The target is a cyclophilin TM1367-like domain-containing protein from the TACK group of archaea, possibly one domain of a longer chain. Its binding site lies mainly on strands, with adjoining loops and a little helix.

Target sequence: MKRLRVYTKATGFVEIELLYDRNPKTVNAVLRVLPIESMALRWGDEVYFEVPVYIEKENAQEIVEKGDVAYWDTGHCICIFFGPTPATMRDEIRAAEPVNVFGRVIGDPEVFRRVRSGDKIRLELVRS

Starting binder, a 112-residue nanobody: EVQLVESGGGLVQAGGSLRLSCVASGITLSSISNAWYRQPPGNERDWVATIIKKYTDYADSVKGRFTVSRDNAKNTLYLQMNSLEPEDTATYYCWDLPRKIWGQGTLVTVSS

Backbone model:
Amino acid sequence: MKRLRVYTKATGFVEIELLYDRNPKTVNAVLRVLPIESMALRWGDEVYFEVPVYIEKENAQEIVEKGDVAYWDTGHCICIFFGPTPATMRDEIRAAEPVNVFGRVIGDPEVFRRVRSGDKIRLELVRS
Amino acid sequence: EVQLVESGGGLVQAGGSLRLSCVASGITLSSISNAWYRQPPGNERDWVATIIKKYTDYADSVKGRFTVSRDNAKNTLYLQMNSLEPEDTATYYCWDLPRKIWGQGTLVTVSS
Repeated sequence: MKRLRVYTKATGFVEIELLYDRNPKTVNAVLRVLPIESMALRWGDEVYFEVPVYIEKENAQEIVEKGDVAYWDTGHCICIFFGPTPATMRDEIRAAEPVNVFGRVIGDPEVFRRVRSGDKIRLELVRS
Repeated sequence: EVQLVESGGGLVQAGGSLRLSCVASGITLSSISNAWYRQPPGNERDWVATIIKKYTDYADSVKGRFTVSRDNAKNTLYLQMNSLEPEDTATYYCWDLPRKIWGQGTLVTVSS
């Protein structure tokens, strides 16, 4: 199965498994535009960055899990969740609005806590 | 023509307050990611606060002292800055994600 990796200076390379069964159109749309270079933005325990993907909500969800990687159609962004966001209530991880979850961080998503708004971020296909 | 114009900066004593405004023209600020950044003299631009829909988030250094808000009727983003410290001295910029534009900035100087 294809894997992605995301790179920032703060984290090094972090691999992402693709979740074809949840949002297959979103997976395919992201694959078509790789590699992506962008600017990371923080929003609580979320890193998000703009991507040249212009699709609508698919099987979108507000409540996500730690390590989920999703596409936010309103902002045309990929989002990486590693904990509570400003939208979170109690012990959940909640996006600002429903997002298309299409991947999951492999390894410890807490490394993204090192990322600051303004950091360069790169997303690419893992060669195999 | 799309513009973001910051205002409300000035000289203030430590412990004081200022309210910054960012008026948008040619675009609507509503509902997408809007943010405040600041650039201290001789330093890089730092993130201060973000508003997405009704939700807000803040840098640790300003949490509890600063409040970001948006008035959609006036197409204006605000930053209420309380309990100002000399370390808050910077040029403050607003940012609009959909247009990827910055304003020209407004200088805030906090004297000891």

Numbering is sequential along each chain and follows no antibody scheme. At the start, the binder's CDR2 lies against target Trp43, Gly44, Pro86 and Ala87, CDR1 meets Tyr48 and Thr74, and CDR3 reaches Glu50, Trp72 and Cys77. All structures and binding outcomes here are computed predictions, not measurements.

Following T56V and P98L, the complex shows improved predicted binding. In CDR2, valine grazes target Pro86 just as threonine does. In CDR3, Leu98 brushes target Glu50 where proline has no stable contact, and binder Ile52 gains packing on target Tyr48. Removing proline may let the loop settle differently, but neither change is tested alone. This candidate becomes the baseline, the design on which further changes are made.

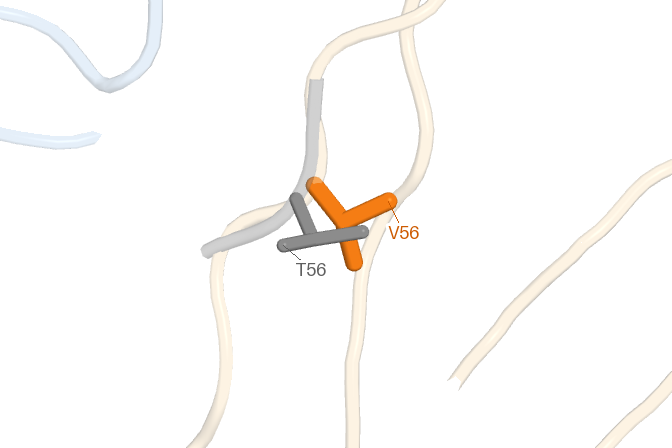
T56V is shown with the old side chain gray and the new one orange; target residues, blue in close-ups, are too distant to be drawn here. Here and below, any dashes link polar atoms that lie close in one sampled model; a bond that most other predictions lack is treated as absent in the text.

Binding is evaluated for S31D and I32S, which are predicted to help. In CDR1, Asp31 keeps serine's light touch on target Thr74 and adds one on Trp72. Ile32 has no persistent contact in the baseline, whereas Ser32 skims target Trp72, Thr74 and Gly75. Small polar side chains may suit this helical patch. Both changes are kept.

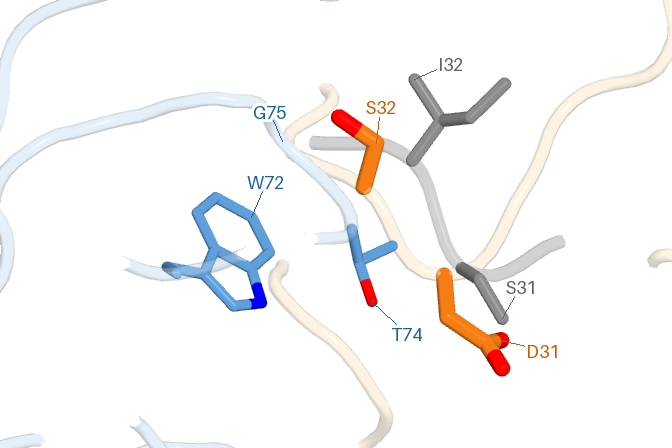
I32S and S31D are shown with target Trp72, Thr74 and Gly75.

The S33D and Y55P candidate is predicted to bind far more weakly than the baseline. It yields no reliable pose, so only the old contacts can be read. Binder Ser33 hydrogen-bonds to target Tyr48, and binder Tyr55 spans target Trp43, Pro86, Ala87 and Ala96. Proline probably cannot replace that aromatic surface, and aspartate may be costly to bury. The baseline stands.

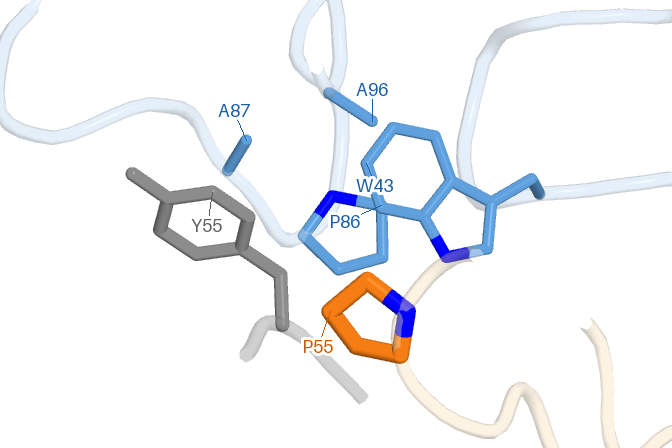
Y55P is shown with target Trp43, Pro86, Ala87 and Ala96.

Following L29F, S33A and R99N, modelled binding improves. Binder positions 29 in CDR1 and 99 in CDR3 make no lasting contact before or after. Ala33 gives up the hydrogen bond to target Tyr48 and sits lightly against it and Trp72. Binder Leu97 gains packing on target Cys77, while Ile52 loses target Tyr48 and Lys53 loses target Ala96. The contacts do not explain the gain, though the hydrogen bond appears dispensable. All three changes enter the baseline.

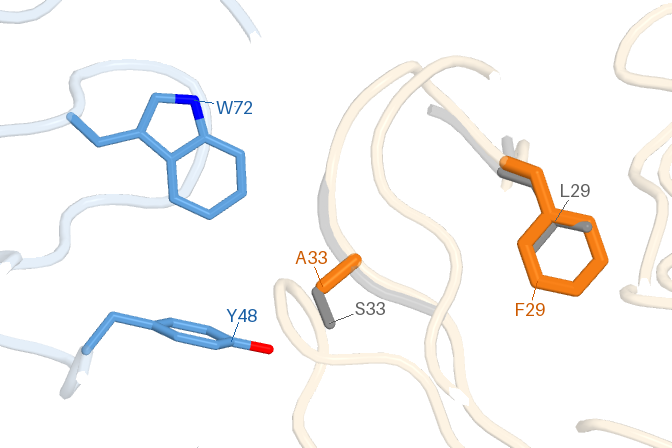
S33A and L29F are shown with target Tyr48 and Trp72.

Binding is evaluated for I52F, D57N and L98D, which are predicted to hurt it severely. In the baseline, Ile52 rests on target Trp43, Trp72 and Ala96, Asp57 hydrogen-bonds to the backbone of target Gly44, and Leu98 covers target Gly75. The candidate cannot be placed with confidence. Crowding at 52, lost charge at 57 or new charge at 98 could each be responsible, and none is kept.

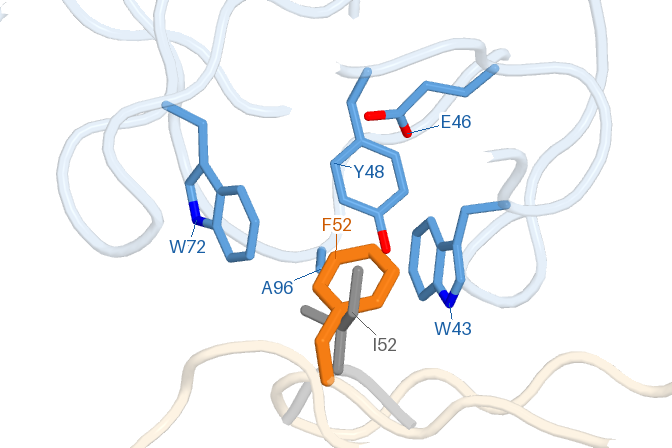
I52F is laid onto the earlier pose beside target Trp43, Glu46, Tyr48, Trp72 and Ala96.

The Y55T and L98P candidate is expected to bind much more weakly than the baseline. Thr55 retains target Trp43 and Pro86 but falls short of Ala87 and Ala96. Pro98 trades target Gly75 for Thr74 and a backbone hydrogen bond to His76, while binder Trp95 and Leu97 lose target Leu41 and Cys77, respectively. The new bond apparently cannot repay the lost packing, and both changes are dropped.

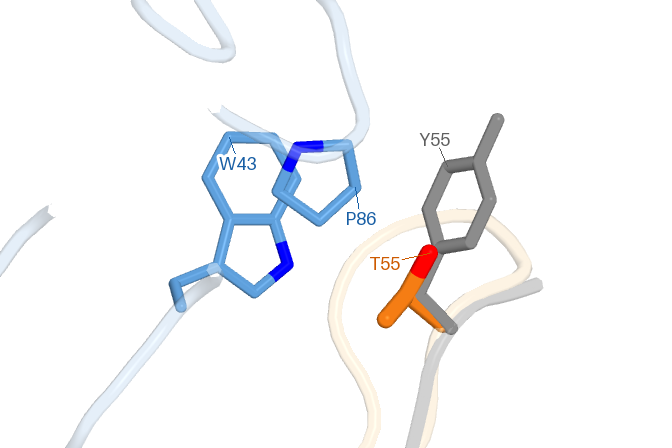
Y55T is shown with target Trp43 and Pro86, with the old binder laid onto the new pose.

Following A33V and I52M, the complex shows impaired predicted binding. Val33 presses on target Trp72, which alanine only grazes, and Met52 adds target Glu97 to isoleucine's contacts. Binder Lys53 gains a salt bridge to Glu97 and a hydrogen bond to the target's Ala96 backbone, while Leu97 loses target Cys77. These mostly richer contacts do not account for the decline, although the larger or longer side chains may strain the fit. The baseline is unchanged.

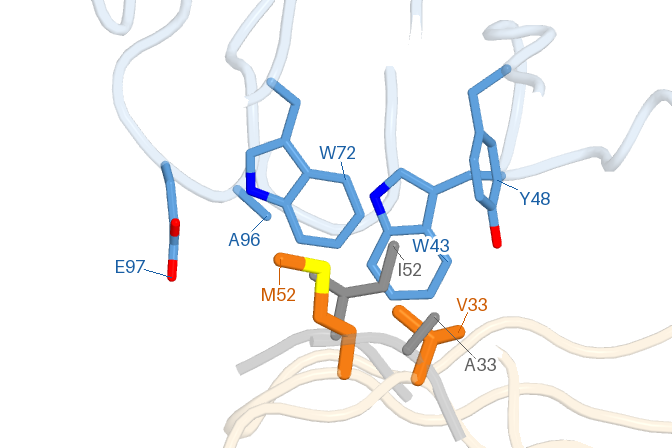
I52M and A33V are shown with target Trp43, Tyr48, Trp72, Ala96 and Glu97.

Binding is computed for D57M and K100Y, which hurt it greatly. No dependable pose emerges. Methionine lacks the carboxylate that binder Asp57 offers the target's Gly44 backbone, and tyrosine cannot reproduce the salt bridge from CDR3 Lys100 to target Glu50. Either loss could matter, and the baseline keeps both charged residues.

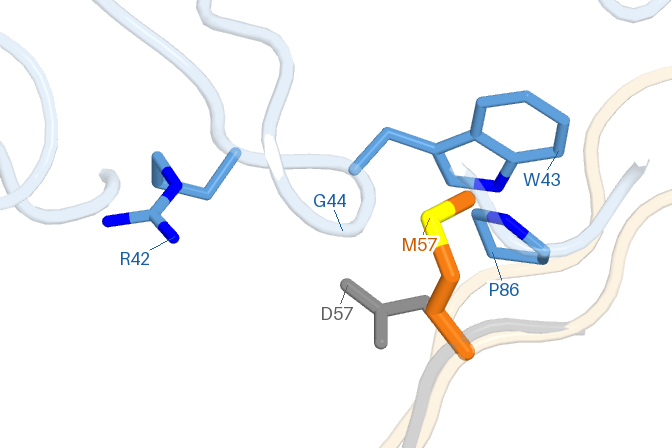
D57M is laid onto the earlier pose beside target Arg42, Trp43, Gly44 and Pro86.

The S32I candidate is predicted to bind more weakly than the baseline. The restored isoleucine leans on target Thr74 in place of serine's lighter, broader contacts, and binder Leu97 and Leu98 come away from target Cys77 and Gly75. Bulk in CDR1 may therefore hold CDR3 off the surface. This isolated reversal supports Ser32, which stays.

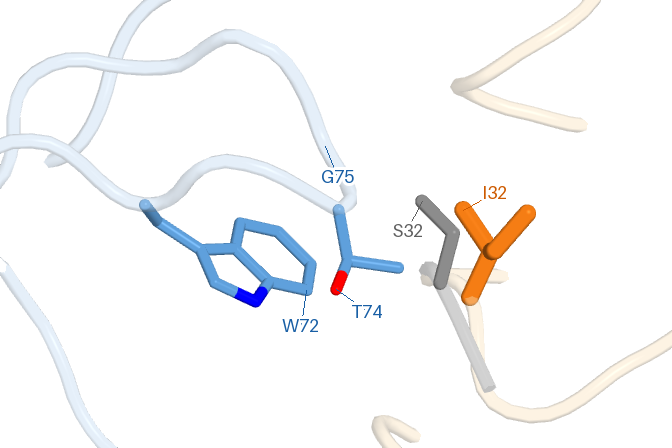
S32I is shown with target Trp72, Thr74 and Gly75.

Following A33E, predicted binding falls sharply. Glu33 packs against and hydrogen-bonds to target Tyr48, which alanine scarcely reaches, but binder Trp95 and Leu97 lose target Leu41 and Cys77. A long, charged side chain among aromatic rings probably costs more in space and desolvation than the bond returns. Ala33 remains.

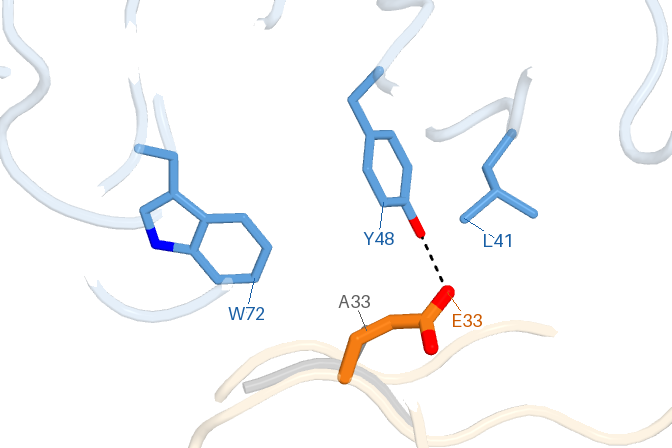
A33E is shown with target Leu41, Tyr48 and Trp72.

Binding is evaluated for D31E, W95L and L97W, which are predicted to weaken it greatly. Glu31 still brushes target Thr74 but no longer Trp72. In CDR3, Leu95 loses tryptophan's contact with target Leu41, and Trp97 lies on target Met39 and Leu41 instead of Trp72 and Cys77. Moving the large ring along the loop seems a poor exchange, though the changes are not separated. All are discarded.

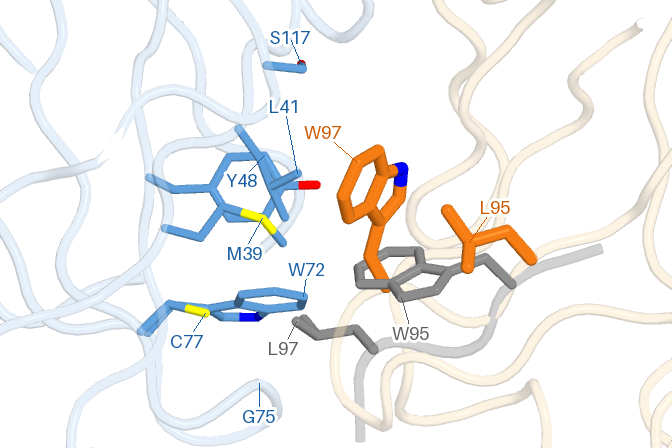
L97W and W95L are shown with target residues including Met39, Leu41, Trp72 and Cys77.

The I52M, V56T and L98A candidate is expected to bind far more weakly than the baseline. Met52 keeps isoleucine's partners and adds target Tyr48, Thr56 stays marginal near target Pro86 and now Trp43, and binder Lys53 gains a hydrogen bond to the target's Ala96 backbone. Ala98, however, no longer reaches target Gly75. That loss or methionine's flexibility may be the cost. The baseline holds.

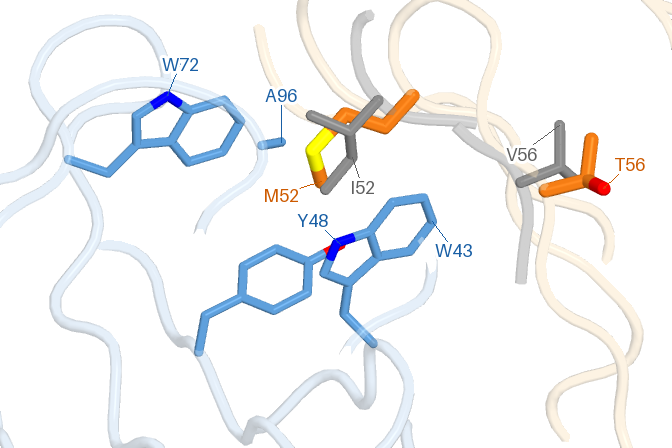
I52M and V56T are shown with target Trp43, Tyr48, Trp72 and Ala96.

Following S32N and D57V, modelled binding is severely impaired, and the binder's placement is uncertain. Asparagine adds bulk where Ser32 skims target Trp72, Thr74 and Gly75. Valine's side chain cannot accept the hydrogen bond that Asp57 takes from the target's Gly44 backbone. Both are plausible causes, and neither change is carried forward.

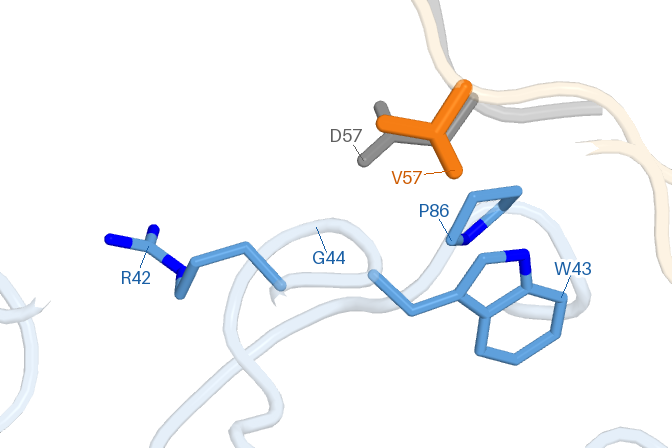
D57V is shown with target Arg42, Trp43, Gly44 and Pro86.

Binding is computed for D31E and I52W, which hurt it badly. There is no trustworthy pose to inspect. Binder Asp31 only grazes target Trp72 and Thr74, whereas Ile52 sits among target Trp43, Trp72 and Ala96, so an oversized indole is the likelier problem, though Glu31 is not cleared. The candidate is set aside.

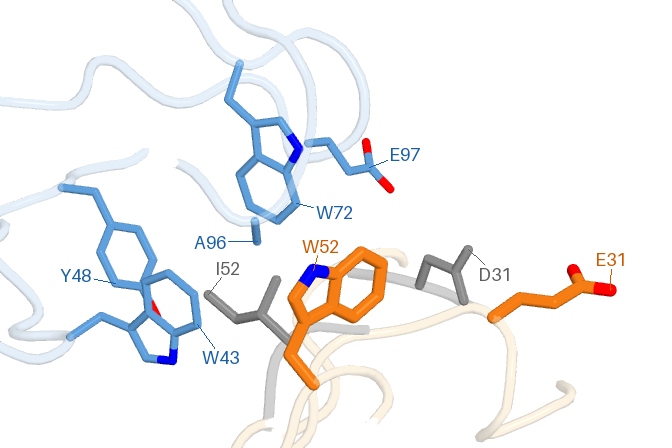
I52W and D31E are shown with target Trp43, Tyr48, Trp72, Ala96 and Glu97.

The I52W and Y55I candidate is expected to bind far more weakly than the baseline. It too gives no convincing pose. Tryptophan may again crowd the space beside target Trp43 and Trp72, while isoleucine removes the ring that extends from Trp43 across the target's Pro86 and Ala87. Neither change is adopted.

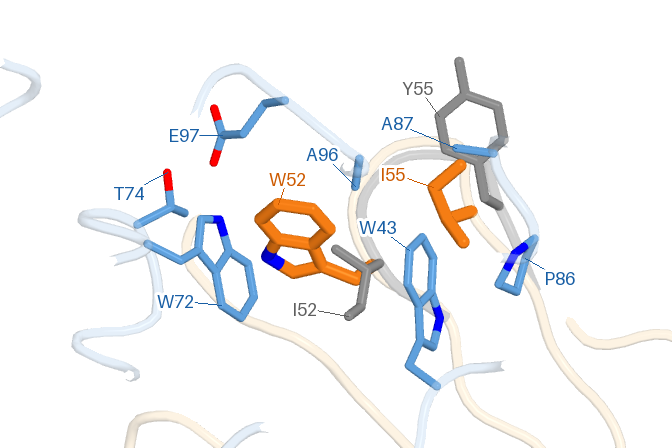
I52W and Y55I are laid onto the earlier pose beside target residues including Trp43, Trp72, Pro86, Ala87 and Ala96.

Following D57E, the complex shows improved predicted binding. Like aspartate, Glu57 lies against target Trp43 and Pro86 and hydrogen-bonds to the Gly44 backbone. The partners are the same, so they do not explain the gain, but the extra methylene may let the carboxylate reach them with less strain. The change is kept.

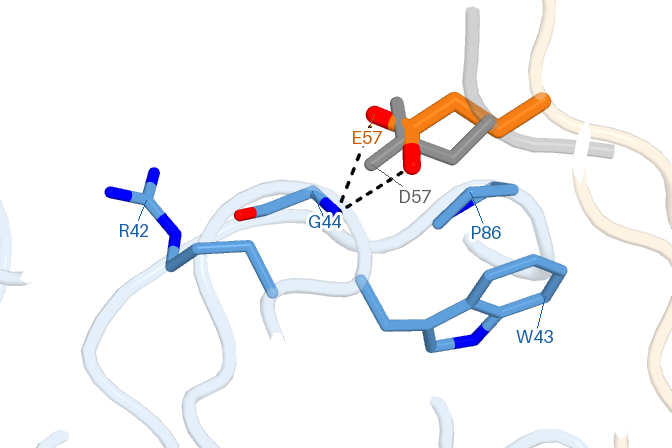
D57E is shown with target Arg42, Trp43, Gly44 and Pro86.

This candidate is the best overall, carrying L29F, S31D, I32S, S33A, T56V, D57E, P98L and R99N. It is predicted to bind far better than the starting nanobody, and its interface is modelled with confidence.

Final sequence: EVQLVESGGGLVQAGGSLRLSCVASGITFSDSANAWYRQPPGNERDWVATIIKKYVEYADSVKGRFTVSRDNAKNTLYLQMNSLEPEDTATYYCWDLLNKIWGQGTLVTVSS

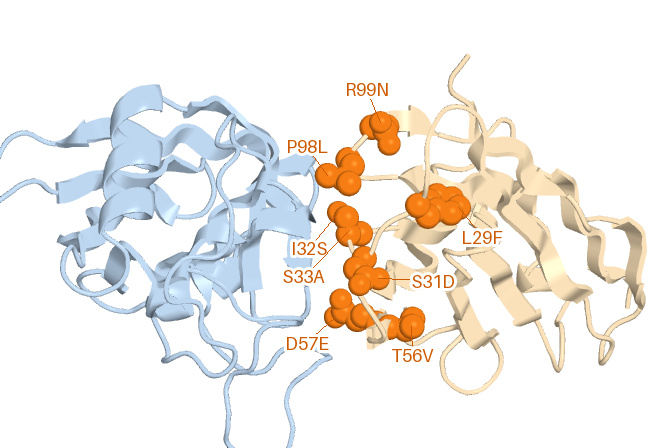
The final complex is shown with the target pale blue, the binder pale orange and the side chains that differ from the start as orange spheres.

The predictions favor a binder whose CDR2 gathers around target Trp43. Binder Thr50 rests on that ring, Ile52 fits between it and target Trp72 and Ala96, and Tyr55 extends aromatic packing to target Pro86 and Ala87. Position 57 does best with a carboxylate directed at the target's Gly44 backbone, preferably glutamate. In CDR3, the favored arrangement has Leu97 on target Trp72, Leu98 on target Gly75 and a positive Lys100 paired with target Glu50. CDR1 does best with small side chains, serine at 32 and alanine at 33.

The predictions disfavor bulk at binder position 32, acidic or larger residues at 33, aromatics or methionine at 52, and removal of the ring at 55, the leucines at 97 and 98, or the charges at 57 and 100. Only the preferences for Ser32 over isoleucine, Ala33 over glutamate and Glu57 over aspartate rest on single changes, while the rest are inferred from combinations. Extra hydrogen bonds alone are a poor guide, since several candidates gain them and still lose predicted binding.